# Fitting a nanobody to a helix of an ArsR family regulator

A methionine sits on a helix of the target, an ArsR family transcriptional regulator from Alphaproteobacteria, offering a flexible, oily side chain among polar and charged neighbors. The binder is a nanobody, numbered sequentially along its chain. All structures and outcomes here come from computation, not measurement.

Target sequence: MNVREMIPASGKAADLLRSLSHPQRLLVLCALGKDERSVAELRELLGIDQVPMSQQLMRLRADGLVESRRDGTTAYYRITRPEVLTVVEALHSAFCR

Starting nanobody: QVQLVESGGGLVQAGGSLRLSCAASGSISSIIVMGWYRQAPGKQRDFLAVIQINGNTDYADSVKGRFTISRDNAKNTAYLQMNSLKVEDTAVYYCAAMDAAGGNELYWGQGTQVTVSS

Backbone model:
């Protein structure tokens, strides 16, 4: 591994890890995966109430890990950055089988 | 459909204080979460603080103890009291809010400049 390549990227990588350092945010990202889901679907899948879900979605969107689109009165969320998927998949592999 | 307007930014000397306000207006159902972020030139937008409709708060470690978020639910307004300001706190400060209507749409303000001089 070339440490010199990591020096300019280390800040962005650390910011990503800070964004992921909450159990509910990790669960949201796992539930999304490569799919698109509404807030209602995420709440039903994860058993997370509206206020804490909204706080985590605000953080994820503000940090640029997910984006939303509106269809009528419904907002749908999806992961937009491939490196987020890579990290989430690695965590799933490490802890869930 | 919801507009957020920040105010209270400006120039302040290191060690000083500022209080930012963020007022929500428009077609509001219920602003269930409000928060503050900042972005310095050339850097990513950083989380600072968040407050839920029930008053529960959370802070980034970098500002804990110096910054205090509060809200007035009747006015749909959040505040950020910033004490012991440092030159590295220089940034554009953005308010964010989620409204309960429609599936929790996220709104951003236009930002207010805070400049801390030594």

At the start, the binder's Val33, Ala96, Met98 and Leu106 surround that methionine, target Met58. CDR1 and CDR2 meet the helix from Gln50 to Gln55, the framework rests on Arg59 and Ala62, and CDR3 reaches the strand residues Arg70 and Tyr77. Each design is compared with the baseline, the best design so far.

## Around the target's Ser54 and Met58

Problem: What happens when V33L in CDR1 is combined with I53M in CDR2?

Solution: The pair is predicted to destabilize the complex. Binder Val33 packs against target Ser54, Gln55 and Met58, while Ile53 only grazes Val51. The mutant has no reliable pose. Leucine may crowd a snug space, but the two mutations cannot be judged separately.

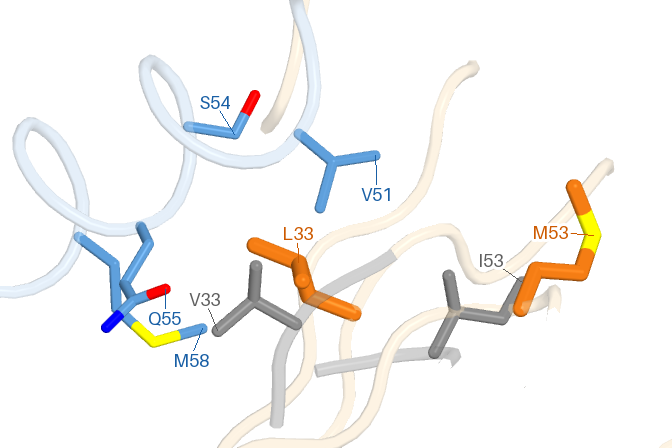
V33L and I53M near target Val51, Ser54, Gln55 and Met58, with old side chains gray, new ones orange and target residues blue. Throughout, dashed lines are the polar contacts of just the one model drawn; the text goes by what most predictions agree on, which may be fewer bonds.

Problem: How does G35E, at the end of CDR1, fare?

Solution: Computed binding goes down. Binder Gly35 just brushes target Met58, and with glutamate the complex cannot be modelled confidently. A likely reason is that a long, charged side chain is hard to bury beside a methionine.

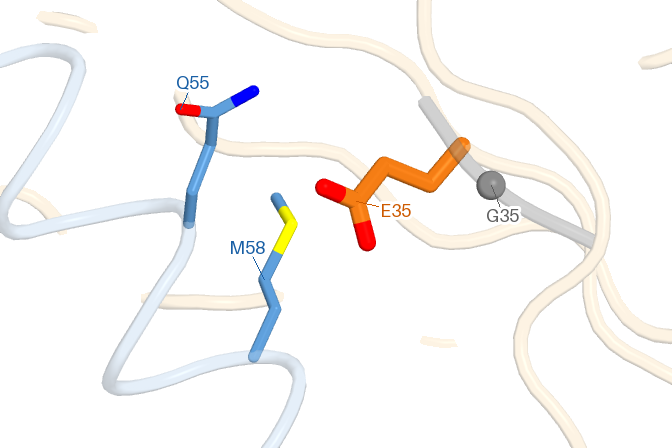
G35E beside target Gln55 and Met58.

Problem: What does L106I do in CDR3?

Solution: It is disfavored by the calculation. Binder Leu106 lies against target Met58 and Arg61, whereas the isoleucine version yields no dependable pose. The two are equally large and similarly hydrophobic, so shape probably matters: isoleucine branches closer to the backbone.

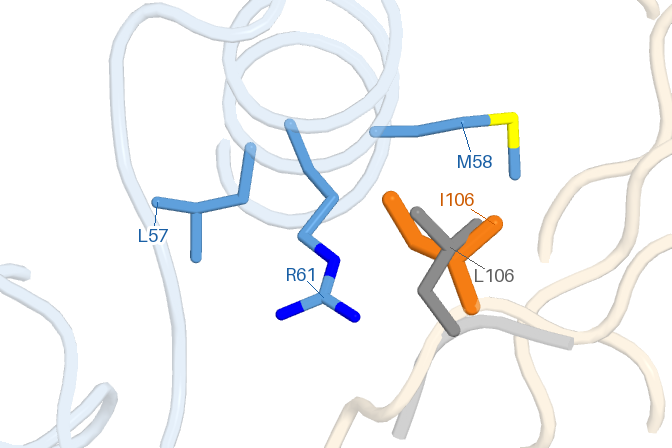
L106I with target Leu57, Met58 and Arg61.

Problem: What does I32L do in CDR1?

Solution: It is predicted to stabilize the complex greatly and becomes the baseline. Binder Leu32 packs on target Gln50 and Ser54, just as isoleucine does. Elsewhere, binder Ile53 settles onto Val51, while Met98 loses its packing on Ser54 and Glu105 its packing on Arg70. Leucine may seat the loop better, though these contacts do not explain so large a gain.

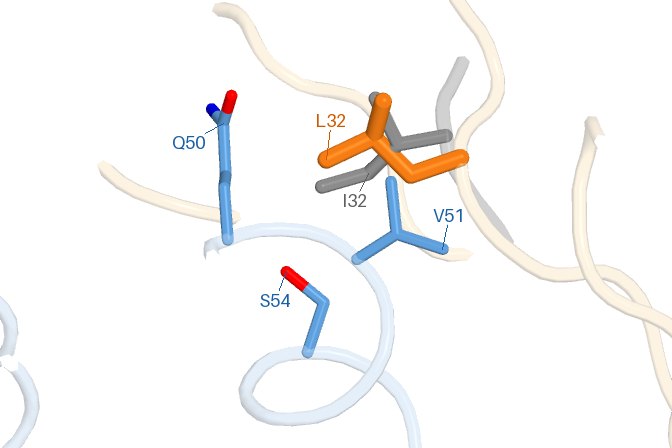
I32L with target Gln50, Val51 and Ser54.

## Along the helix and out to the strands

Problem: What follows from Q52D in CDR2 together with A96V at the base of CDR3?

Solution: Computed binding goes up, and both mutations join the baseline. Binder Asp52 keeps the glutamine's packing on target Val51 and its hydrogen bond to Gln55. Val96 packs on Met58, which alanine only skims in the preceding baseline. Binder Tyr37 also gains a hydrogen bond to Asp63, and Val50 now contacts Met58. Fuller enclosure of the methionine is a plausible cause, but neither mutation is tested alone.

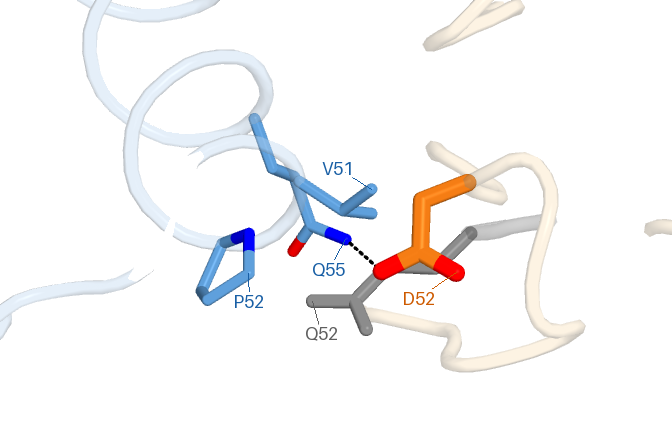
Q52D with target Val51, Pro52 and Gln55.

Problem: How does L32N in CDR1 fare alongside D58L in CDR2?

Solution: The design is inferior by the score. Binder position 32 trades packing on target Gln50 and Ser54 for a hydrogen bond to Ser54. Binder Asp58, only loosely touching His22, Gln55 and Arg59, becomes a leucine packed on His22 and Gln55. The cost could come from lost packing at 32, from removing a negative charge near target Arg59, or from both.

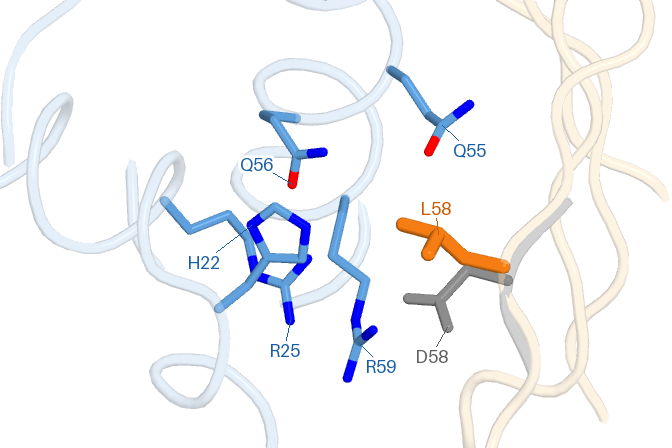
D58L among target His22, Arg25, Gln55, Gln56 and Arg59.

Problem: What is the effect of E105I in CDR3?

Solution: It is predicted to be harmless but no improvement, so the baseline stands. Binder Glu105 forms a salt bridge with target Arg70. Isoleucine packs against that arginine instead, and binder Asn104 gains a backbone hydrogen bond to Tyr77. The salt bridge appears replaceable.

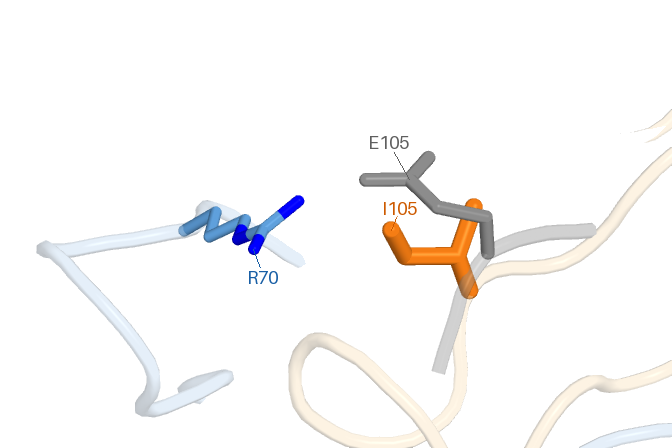
E105I beside target Arg70.

Problem: Does V50L in CDR2 change the prediction?

Solution: Computed binding stays about level, and valine is kept. Either binder residue packs on target Gln55 and Met58. There seems to be room for an extra carbon, but no reward for it.

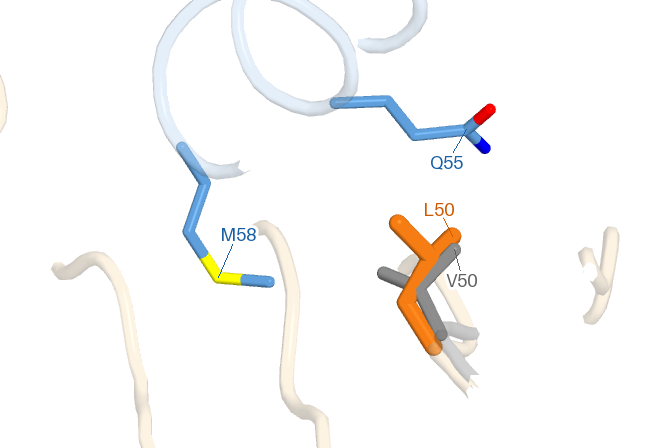
V50L with target Gln55 and Met58.

Problem: What do I53N and N56L do together in CDR2?

Solution: They are predicted to be harmful. Binder Ile53 packs on target Val51, which asparagine hardly reaches. Position 56 keeps its hydrogen bond to Gln55, made through the backbone. Lost hydrophobic contact with Val51 is the visible suspect, although N56L may contribute.

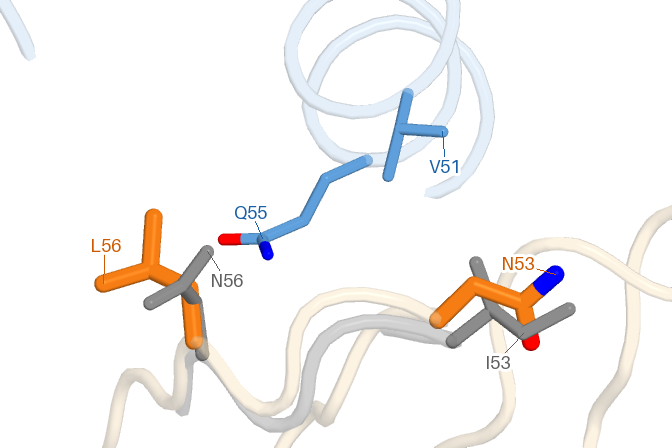
I53N and N56L near target Val51 and Gln55.

## CDR3 and the target surface beneath it

Problem: How does the calculation treat N104D?

Solution: It is neither favored nor disfavored, and is not carried forward. In this baseline, binder Asn104 makes a backbone hydrogen bond to target Arg61. Aspartate preserves it, and binder Glu105 regains packing on Arg70. A backbone contact asks little of the side chain, which may be why the added charge hardly matters.

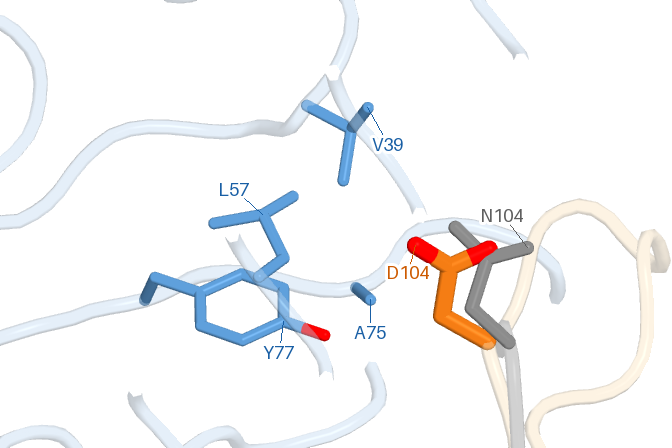
N104D near target Val39, Leu57, Ala75 and Tyr77.

Problem: What comes of V96L?

Solution: The design is about equal by the score, so valine stays. Binder Leu96 packs on target Met58 just as Val96 does. Valine apparently already supplies the useful hydrophobic contact.

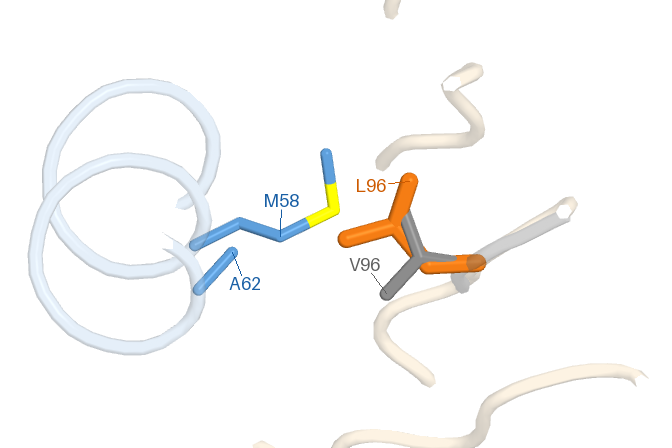
V96L with target Met58 and Ala62.

Problem: What does G102N do in the middle of CDR3?

Solution: Predicted binding barely moves, and the baseline is unchanged. Binder Gly102 grazes Thr73 in a target loop, while asparagine grazes Arg70 instead. Neither engages closely, suggesting a position at the rim of the interface.

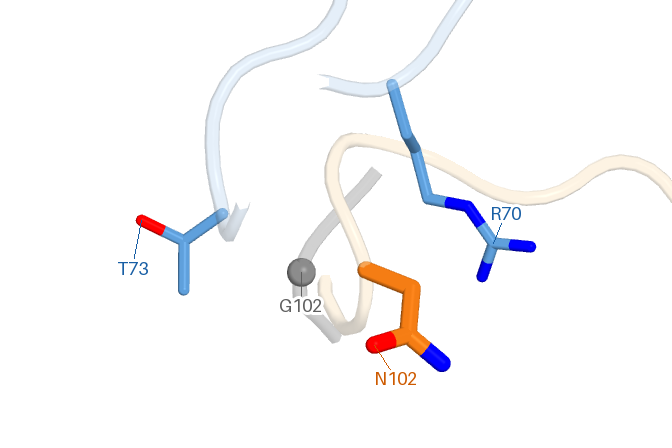
G102N near target Arg70 and Thr73.

Problem: How does E105Q compare with the baseline?

Solution: The calculation rates them about the same, and glutamate remains. The binder's salt bridge to target Arg70 becomes a neutral hydrogen bond. As with isoleucine, giving up the charge has no clear cost, perhaps because water weakens charge pairs at a surface.

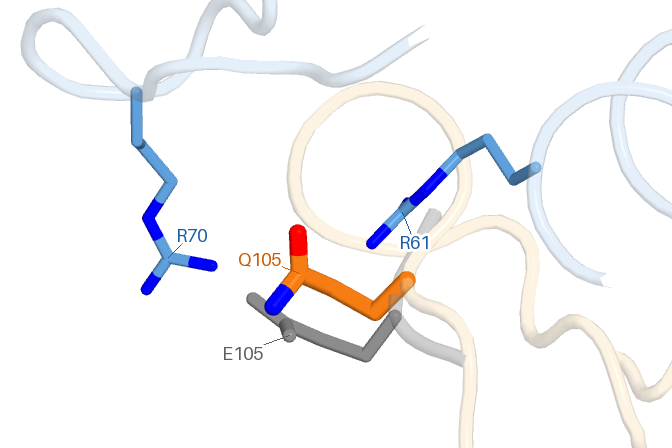
E105Q with target Arg61 and Arg70.

Problem: What about E105D?

Solution: This mutation is predicted to be harmless, with no gain to carry forward. Binder Asp105 still forms the salt bridge with target Arg70, despite being a carbon shorter. The long, flexible arginine can probably adapt to varied partners.

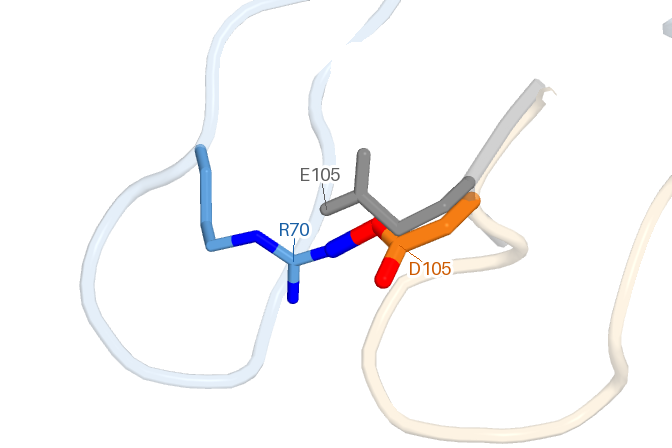
E105D beside target Arg70.

Problem: What is the effect of N104L?

Solution: It is predicted to be helpful and enters the baseline. In place of the backbone hydrogen bond to target Arg61, binder Leu104 packs on Val39 and Ser54 and makes a backbone hydrogen bond to Tyr77. That bond also appears with E105I, without benefit, so the nonpolar packing is the likelier source of the gain. Leucine presumably suits Val39 better than asparagine or aspartate does.

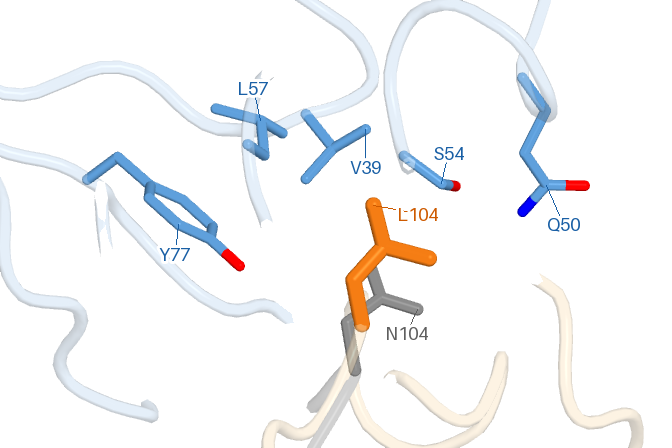
N104L among target Val39, Gln50, Ser54, Leu57 and Tyr77.

## The helix from Val51 to Arg61

Problem: How does D52F in CDR2 fare?

Solution: Computed binding falls sharply. Binder Asp52 packs on target Val51 and hydrogen-bonds to Gln55, as glutamine does in the starting design. Phenylalanine leaves no trustworthy pose. Its ring cannot make that bond and may also be too bulky.

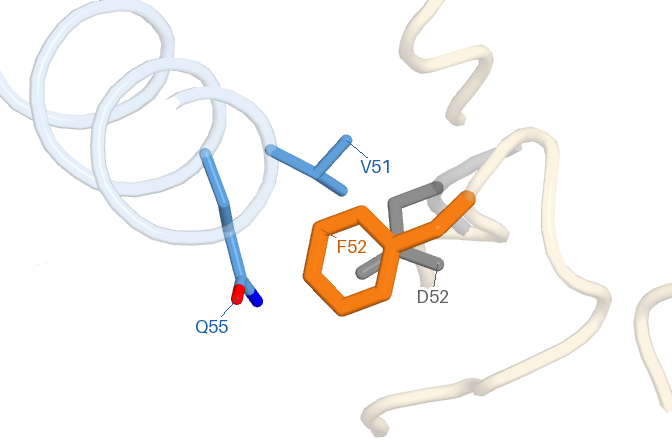
D52F with target Val51 and Gln55.

Problem: What does M98R do in CDR3?

Solution: It is strongly disfavored by the calculation. In the baseline, binder Met98 packs on target Ser54, Leu57 and Met58. With arginine, no confident complex emerges. Both side chains are long and flexible, but arginine would probably force a positive charge into a largely nonpolar patch, not far from target Arg61.

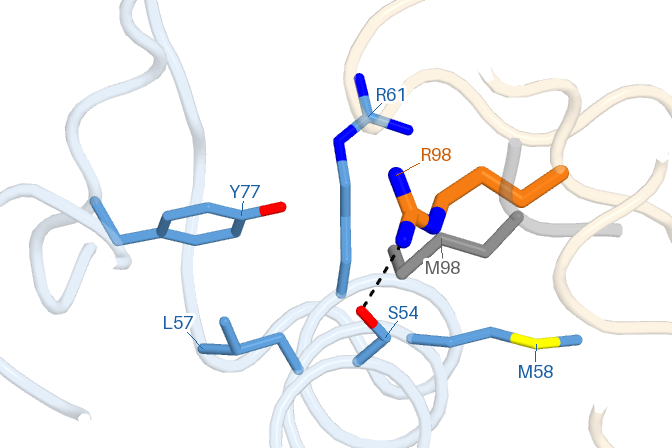
M98R among target Ser54, Leu57, Met58, Arg61 and Tyr77.

Problem: What happens with V33H in CDR1 plus L106D in CDR3?

Solution: The pair is predicted to destabilize the complex severely. Binder Val33 covers target Ser54, Gln55 and Met58, and Leu106 covers Met58 and Arg61. The mutant cannot be placed with confidence. Both mutations put polar groups where hydrophobic side chains flank the methionine, which probably disrupts that cluster, though their separate shares are unknown.

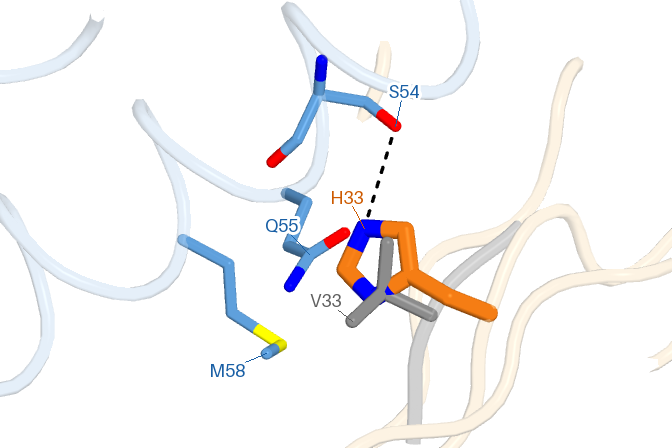
V33H with target Ser54, Gln55 and Met58.

## What the target asks of a binder

The best design overall carries I32L, Q52D, A96V and N104L. It is far superior to the start by the score, and its interface is predicted with confidence.

Final nanobody: QVQLVESGGGLVQAGGSLRLSCAASGSISSILVMGWYRQAPGKQRDFLAVIDINGNTDYADSVKGRFTISRDNAKNTAYLQMNSLKVEDTAVYYCVAMDAAGGLELYWGQGTQVTVSS

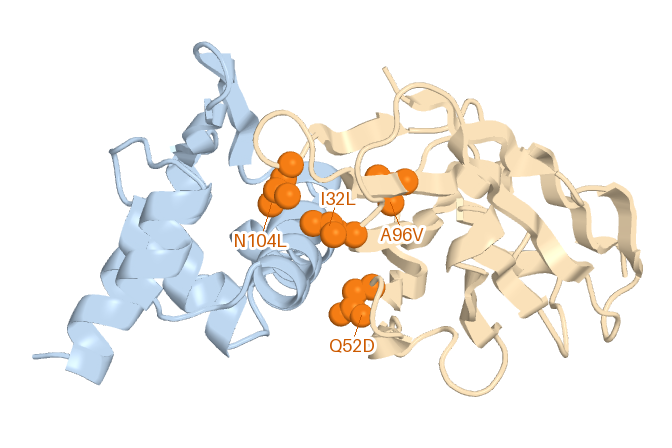
The whole final complex, with the target pale blue, the binder pale orange and side chains that differ from the start as orange spheres.

The predictions favor a close hydrophobic collar around target Met58, formed by binder Val33, Val50, Val96, Met98 and Leu106. Positions 50 and 96 accept valine or leucine, whereas 106 prefers leucine even to isoleucine. They also favor leucine at 32, against target Gln50 and Ser54, and at 104, against Val39 and Ser54.

Binder position 52 appears to need a polar side chain that can hydrogen-bond to target Gln55. Ile53 covers Val51, although its contribution is never isolated. Framework residues Tyr37, Phe47 and Trp108 contact the helix at Arg59, Ala62 and Asp63 but are untested. Position 105, facing Arg70, tolerates acidic, neutral polar and hydrophobic side chains, and 102 takes glycine or asparagine.

The calculations argue against charges near the target's methionine, such as glutamate at 35 or arginine at 98, and against phenylalanine at 52. More tentatively, since the evidence comes from paired mutations, they discourage larger residues at 33 and polar replacements for the binder's Leu32, Ile53 and Leu106.